Researcher: The target is 5-hydroxyisourate hydrolase: MSHVTTHVLDSVHGRPAAGLSVRLLHGDVEVATGVTDADGRVSSLGPDQLHEGTYQLVFATGAWFADRGIATFYPEVRIAFGVDGDPHYHVPLLLSPFGYSTYRGS

The starting nanobody, numbered sequentially along its chain, is: QWQLVESGGGLVQAGGSLRLSCTASGFTDRILEMAWYRQTAGNEREWVAFINDGGITEYAKSVKGRFTISRDNAKNTVYLQMNSLKPEDTAVYYCATVVPDDSGQHLEFYWGQGTPVTVSS

Predicted starting complex, target first:
Amino acid sequence: MSHVTTHVLDSVHGRPAAGLSVRLLHGDVEVATGVTDADGRVSSLGPDQLHEGTYQLVFATGAWFADRGIATFYPEVRIAFGVDGDPHYHVPLLLSPFGYSTYRGS
Amino acid sequence: QWQLVESGGGLVQAGGSLRLSCTASGFTDRILEMAWYRQTAGNEREWVAFINDGGITEYAKSVKGRFTISRDNAKNTVYLQMNSLKPEDTAVYYCATVVPDDSGQHLEFYWGQGTPVTVSS
């Protein structure tokens, strides 16, 4: 299981967001990339153990909504988070065209 | 066992108003968002509005300015005030919640049974 995981929900259709491109960055360096599956998850988003530091998940939300004919405020969504010794980091996204939210899973 | 109970639907003339409510009970974790969707026969459910647990709201373009969503966190109840109703607003309206599962690693949509709204011309 990847050290970092995500789960994306599509608030417009009330279901997981499938086919959304996600990138994992450490600084400017892309560590991993993936596309959400039918359950809104990425099966592998980088290694099982990341070096400590600051990372970002970059969600290609603009393209995803554009393919579906939906106008959005967000060309992309970026969520920065720190990796500092926990065994796992879950960084989810509740996505709508003019709003989003995330939380740290317990 | 969790429940979502909608009420307030009915028949109303165009230009009229209705107020829908939905009470959530039996959820064991924080309700991150509460939302309203609507559905006509043969079509996919259409998002109408949501409100998160911090009170931030968003509306579908077709209802913005006419509908207002609000939330009473103490009662776990979401409301949809629907003003200036049009025949095109006729649908079954569904309440939905977004709640983390027990592991905190999944977000799940939970759906009510729906309350019908008919707007006559």

Modeller: Every structure and binding outcome here is a computed prediction, not a measurement.

Researcher: The first step is V98I, in the binder's CDR3 loop. The starting design has no reliable placement on the target, so Val98 has no assigned contacts. Does V98I reduce predicted binding?

Modeller: Yes, it reduces it. The variant can't be placed reliably either, so contacts don't explain the cost of the extra carbon. The starting design remains the current lead.

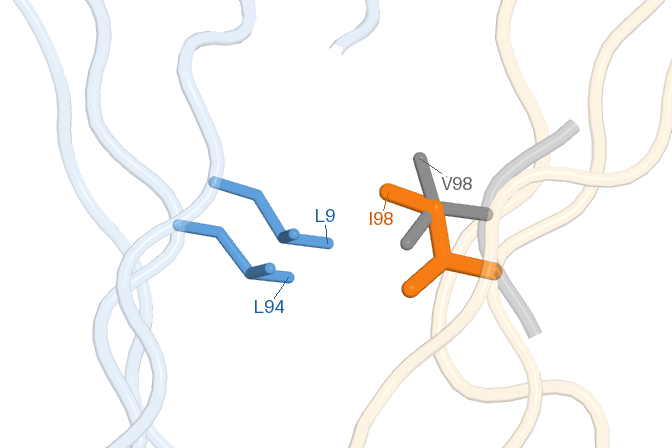
V98I, with the old side chain in gray, the new one in orange, and target Leu9 and Leu94 in blue. These views use one predicted model apiece and draw its polar contacts as dashes; some don't hold up in repeat predictions, and the text doesn't count them.

Researcher: The partners of Leu107, also in CDR3, are unknown too. If the binder carried L107V, would its predicted binding get stronger?

Modeller: No, it would weaken instead. Valine is shorter and branches closer to the backbone, but without a dependable complex I can't say whether either matters.

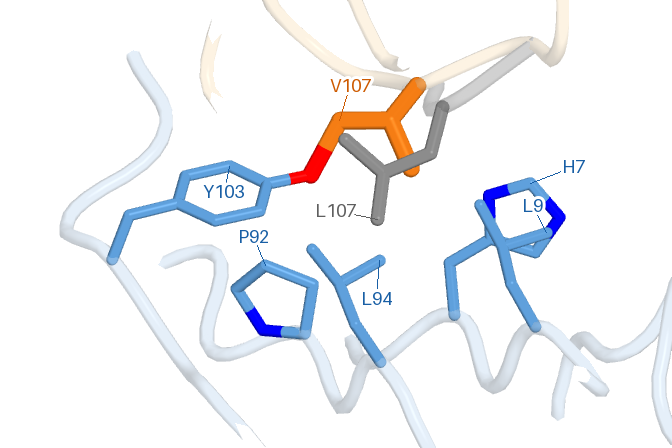
L107V with target His7, Leu9, Pro92, Leu94 and Tyr103.

Researcher: F109A removes a CDR3 ring whose contacts are unresolved. Is that variant expected to hold onto the target as well as before?

Modeller: No, it is predicted to hold on less well. Its placement stays uncertain, though the result suggests that the ring contributes something.

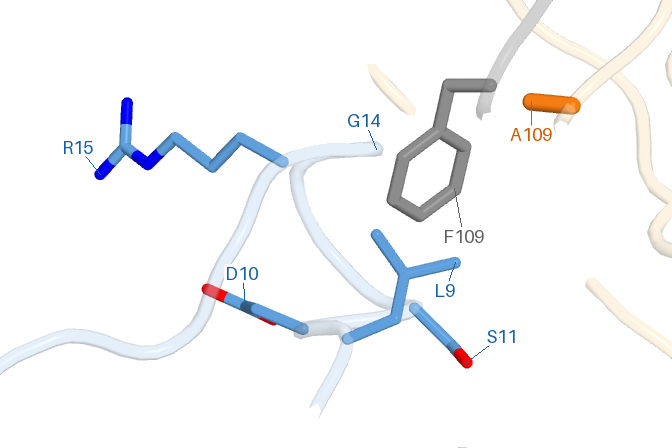
F109A with target Leu9, Asp10, Ser11, Gly14 and Arg15.

Researcher: F109W enlarges that same side chain. Is it something I'd regret ordering, binding-wise?

Modeller: Probably; predicted binding gets worse, again with no trustworthy contacts. Since both smaller and larger residues lose, phenylalanine may be near the preferred size.

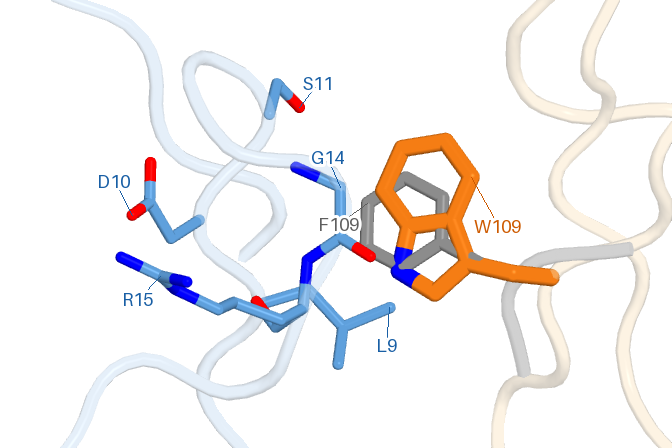
F109W with target Leu9, Asp10, Ser11, Gly14 and Arg15.

Researcher: In the binder's CDR2, Glu58 has no established partner. Does E58Y reduce binding?

Modeller: No, predicted binding holds. Trading the charge for an aromatic ring leaves the complex unresolved, and the current lead keeps glutamate.

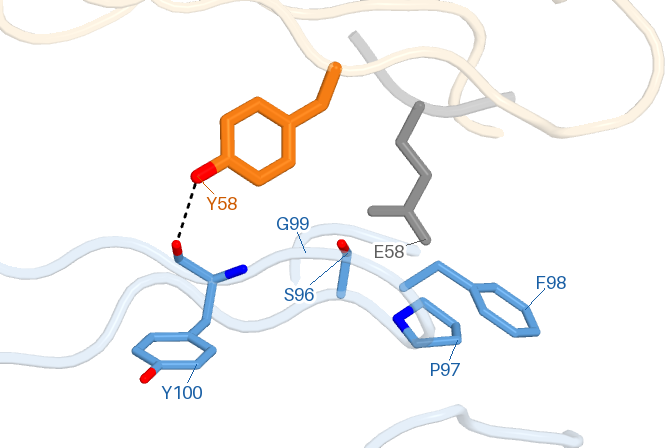
E58Y with target Ser96, Pro97, Phe98, Gly99 and Tyr100.

Researcher: If the binder carried E58V instead, would its binding get stronger?

Modeller: No, modelled binding would stay about the same. There is still no clear binding arrangement to interpret, and valine isn't adopted.

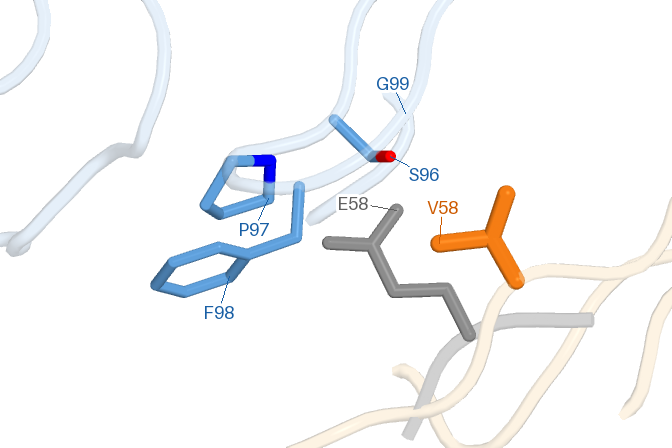
E58V with target Ser96, Pro97, Phe98 and Gly99.

Researcher: Back in CDR3, Glu108 also lacks assigned contacts. Does the E108W variant still hold on as well as before?

Modeller: No, its computed binding is weaker. With the binder's position unsettled, I can't separate the lost charge from the added bulk.

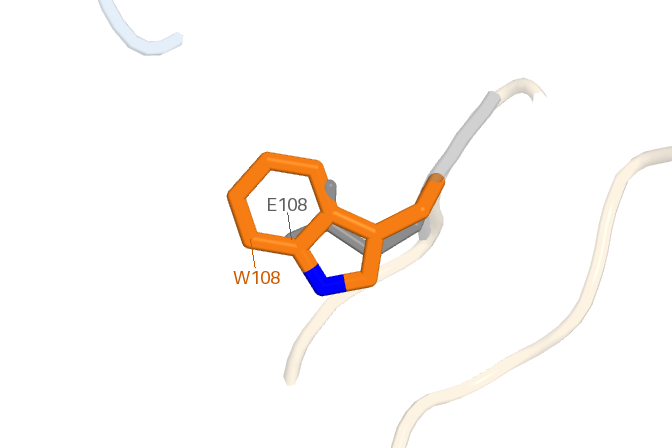
E108W, with no target residue near enough to be drawn.

Researcher: L107M swaps the binder's Leu107, its partners still unknown, for another hydrophobic residue. Would I regret ordering it?

Modeller: No, it greatly improves predicted binding and becomes the current lead. The binder now takes a definite position. Met107 lies against target His7, Leu9, Pro92 and Tyr103, and its backbone hydrogen-bonds to that histidine. A flexible, unbranched chain probably fits among these residues in a way that branched leucine and valine cannot.

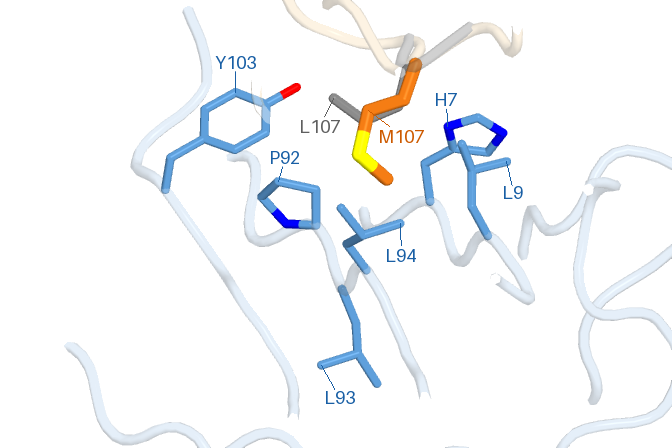
L107M with target His7, Leu9, Pro92, Leu93, Leu94 and Tyr103.

Researcher: M107F puts a ring where methionine meets target His7, Leu9, Pro92 and Tyr103. Does it reduce binding?

Modeller: Yes, predicted binding falls sharply, and the binder loses its defined placement. Hydrophobicity alone seems insufficient, and the rigid ring may be too wide for this spot.

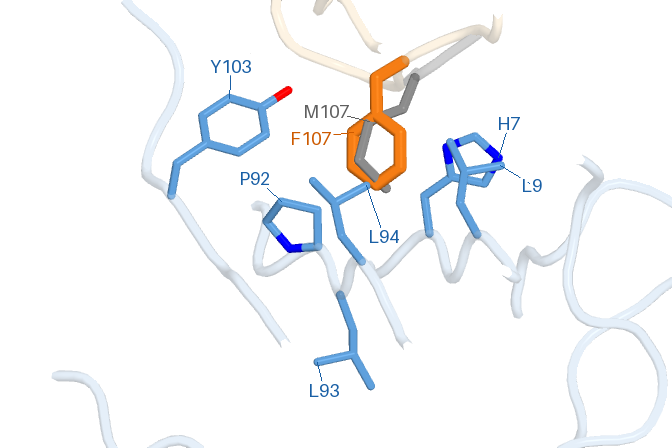
M107F with target His7, Leu9, Pro92 and Tyr103.

Researcher: In the current lead, Glu58 hydrogen-bonds to target Ser96 and the backbone of Phe98, and rests against Pro97 and Phe98. With E58L, would binding get stronger?

Modeller: No, it is predicted to become far weaker, with no dependable complex left. Leucine's side chain cannot accept hydrogen bonds, which is the likely cost. The earlier substitutions here may have been neutral because the starting design had no settled interface to disrupt.

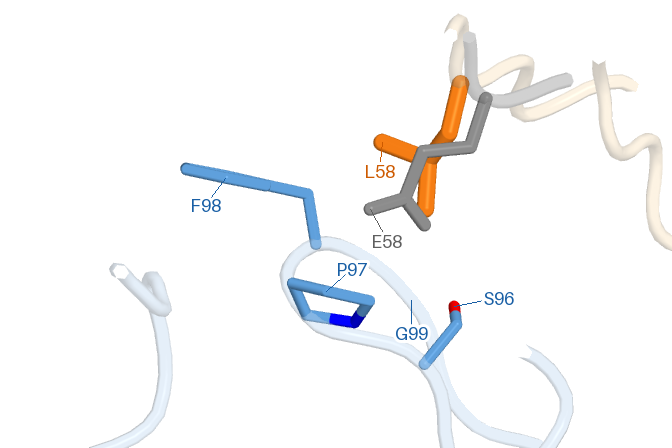
E58L with target Ser96, Pro97, Phe98 and Gly99.

Researcher: M107T offers a small polar residue to the target patch around His7 and Leu9, where methionine sits. Does that variant hold on as well as before?

Modeller: No, it is expected to hold on much less well, and its position becomes uncertain. Threonine is short and branched, so it probably can't fill the space that methionine reaches.

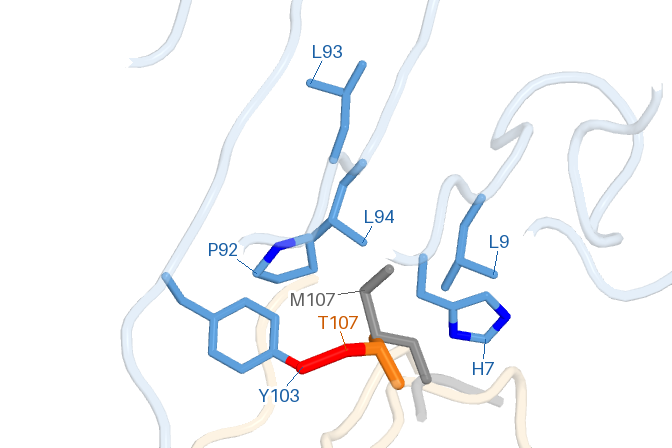
M107T with target His7, Leu9, Pro92 and Tyr103.

Researcher: The binder's Phe109 now lies against target Leu9, Gly14 and Arg15. Is F109E an order I'd regret?

Modeller: Probably; predicted binding gets far worse, and no reliable contacts remain. Glutamate might look like a partner for the target's arginine, but this surface appears to need a ring covering its nonpolar parts.

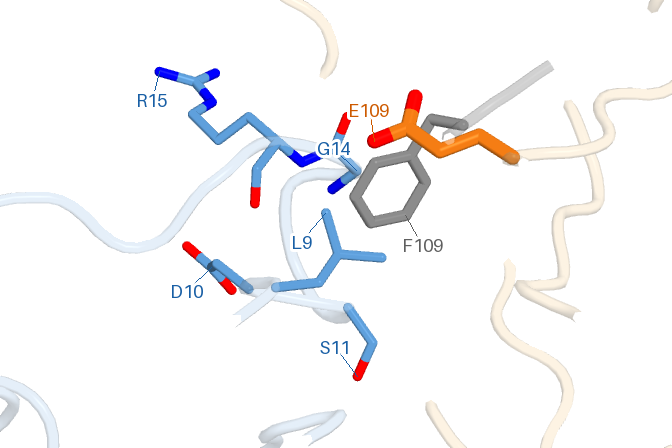
F109E with target Leu9, Asp10, Ser11, Gly14 and Arg15.

Researcher: Gln105 in CDR3 hydrogen-bonds through its backbone to target Arg41 and His90. It also leans on His90 and hydrogen-bonds to target His88 and the backbone of Ser106. Does Q105T reduce binding?

Modeller: No, modelled binding holds, though the current lead stays as it is. Threonine keeps only the backbone bond to target Arg41 and the packing against His90, while binder Glu58 loses touch with target Pro97. Glutamine's other hydrogen bonds apparently add little.

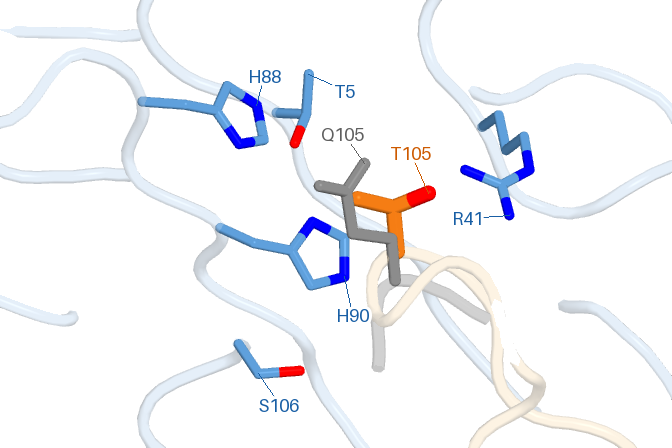
Q105T with target Thr5, Arg41, His88, His90 and Ser106.

Researcher: If that same glutamine, beside target His88 and His90, were replaced through Q105R, would binding get stronger?

Modeller: Yes, it is predicted to get stronger, and Q105R joins L107M in the current lead. Arginine keeps the hydrogen bonds to target Arg41, His88 and Ser106, though not the one to His90, and it packs against His88 and Ser106 as well as His90. The broader contact may help, but that is a tentative reading.

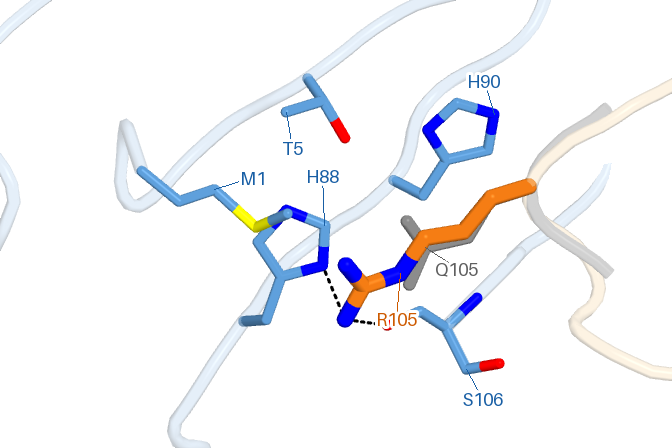
Q105R with target Met1, Thr5, His88, His90 and Ser106.

Researcher: Pro100 in CDR3 rests on target Tyr103. Does the P100V variant still hold on as well as before?

Modeller: Yes, and even better in the prediction, so it becomes the current lead. Valine still meets that tyrosine, and the backbone of binder Gly104 gains a hydrogen bond to it. Binder Glu33 loses its bond to target Ser11, and binder Met107 its contact with target Pro92. Removing proline's constraint may let the loop settle more favorably despite those losses.

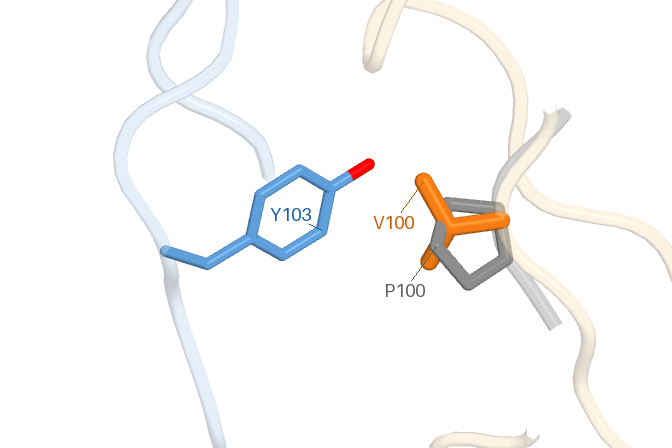
P100V with target Tyr103.

Researcher: The binder's Phe109 now covers target Leu9, Asp10, Gly14 and Arg15. Would I regret ordering F109V?

Modeller: Probably; computed binding gets much worse. Valine reaches only target Gly14. Binder Val98 picks up target Leu9 and binder Met107 picks up target Leu94, but binder Glu58 loses its bond to the target's Phe98 backbone. A small hydrophobic residue seems unable to replace the ring's broad face.

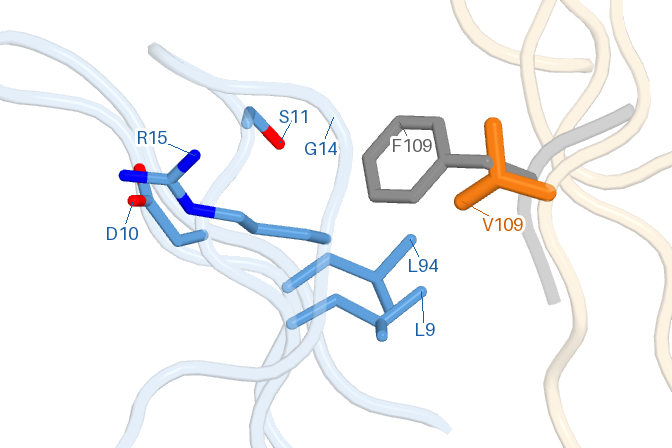
F109V with target Leu9, Asp10, Gly14, Arg15 and Leu94.

Researcher: In the current lead, the backbone of Arg105 hydrogen-bonds to target Arg41 and His90. The residue also packs against target His88, His90 and Ser106, bonding to His88 and the Ser106 backbone. Does R105L reduce binding?

Modeller: No, predicted binding holds, although arginine stays in the current lead. Leucine retains just the backbone bond to target Arg41 and the contact with His90, and binder Ser103 loses its backbone bond to target Ser106. So arginine's charge and extra contacts look dispensable, and the contacts don't fully explain its advantage over glutamine.

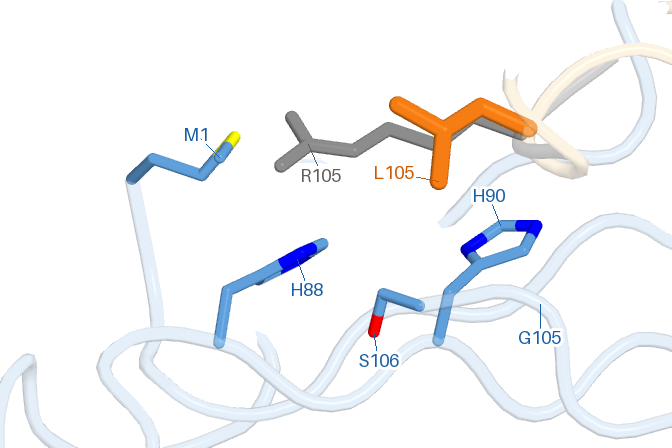
R105L with target Met1, His88, His90, Gly105 and Ser106.

Researcher: His106 in CDR3 sits against target His7 and hydrogen-bonds to target Arg41. If the binder carried H106I, would binding get stronger?

Modeller: No, it is expected to weaken instead. Isoleucine only grazes Arg41, and binder Met107 loses its backbone bond to target His7 while regaining contact with Pro92. Histidine probably supplies a polar link and also helps position the neighboring backbone.

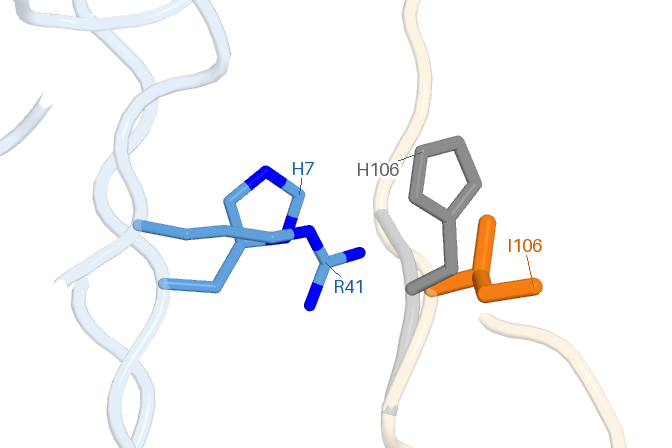
H106I with target His7 and Arg41.

Researcher: The binder's Glu58 now hydrogen-bonds to target Ser96 and the backbones of Phe98 and Gly99, and leans on Phe98. With E58V in this background, does the binder hold on as well as before?

Modeller: No, it is predicted to hold on less well. Valine makes no lasting contact with the target, probably because it is short and can't replace those hydrogen bonds. A substitution that is neutral in one background can be costly once the residue has partners.

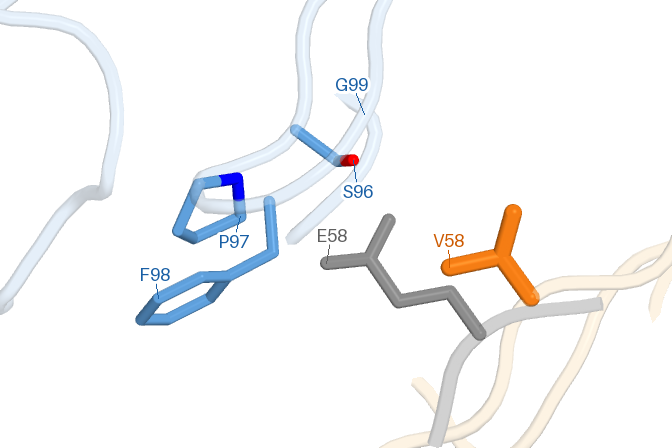
E58V with target Ser96, Pro97, Phe98 and Gly99.

Researcher: Which design ranks best overall?

Modeller: The one carrying P100V+Q105R+L107M. Its predicted binding is far better than the starting design's, and its modelled interface is moderately confident. Its sequence is: QWQLVESGGGLVQAGGSLRLSCTASGFTDRILEMAWYRQTAGNEREWVAFINDGGITEYAKSVKGRFTISRDNAKNTVYLQMNSLKPEDTAVYYCATVVVDDSGRHMEFYWGQGTPVTVSS

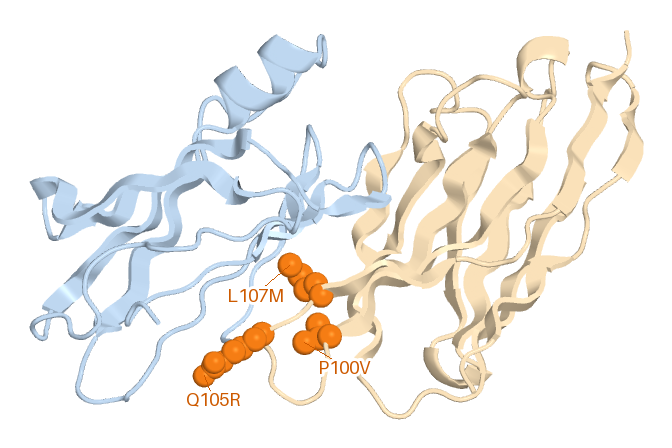
The whole final complex, with the target in pale blue, the binder in pale orange, and side chains that differ from the start as orange spheres.

Researcher: What does this target want from a binder?

Modeller: The predictions favor an interface carried mainly by CDR3, with closely fitted hydrophobic side chains. At binder position 107 they favor flexible, unbranched methionine against target His7, Leu9 and Tyr103. At 109 they favor phenylalanine across target Leu9, Asp10, Gly14 and Arg15, and at 100 valine over proline, beside target Tyr103. Binder Val98, which rests on target Leu94, does better than isoleucine, though that comparison comes only from the starting design.

Around this core they favor polar partners: binder Glu58 for target Ser96 and the nearby loop backbone, and binder His106 for target His7 and Arg41. Binder position 105 is more tolerant, with arginine ahead of glutamine and leucine about level with arginine.

The modelled interface also includes CDR1, with Leu32 on target Tyr103 and Glu33 on target Leu94. From the framework, Tyr37, Trp47 and Trp111 meet the target stretch from Ser11 to Gly14, and Glu44 forms a salt bridge with target Arg15. No step substitutes these residues, so their importance is untested.

The predictions argue against branched or aromatic residues at binder position 107, smaller, charged or bulkier ones at 109, tryptophan at 108, and aliphatic replacements for the hydrogen-bonding side chains at 58 and 106.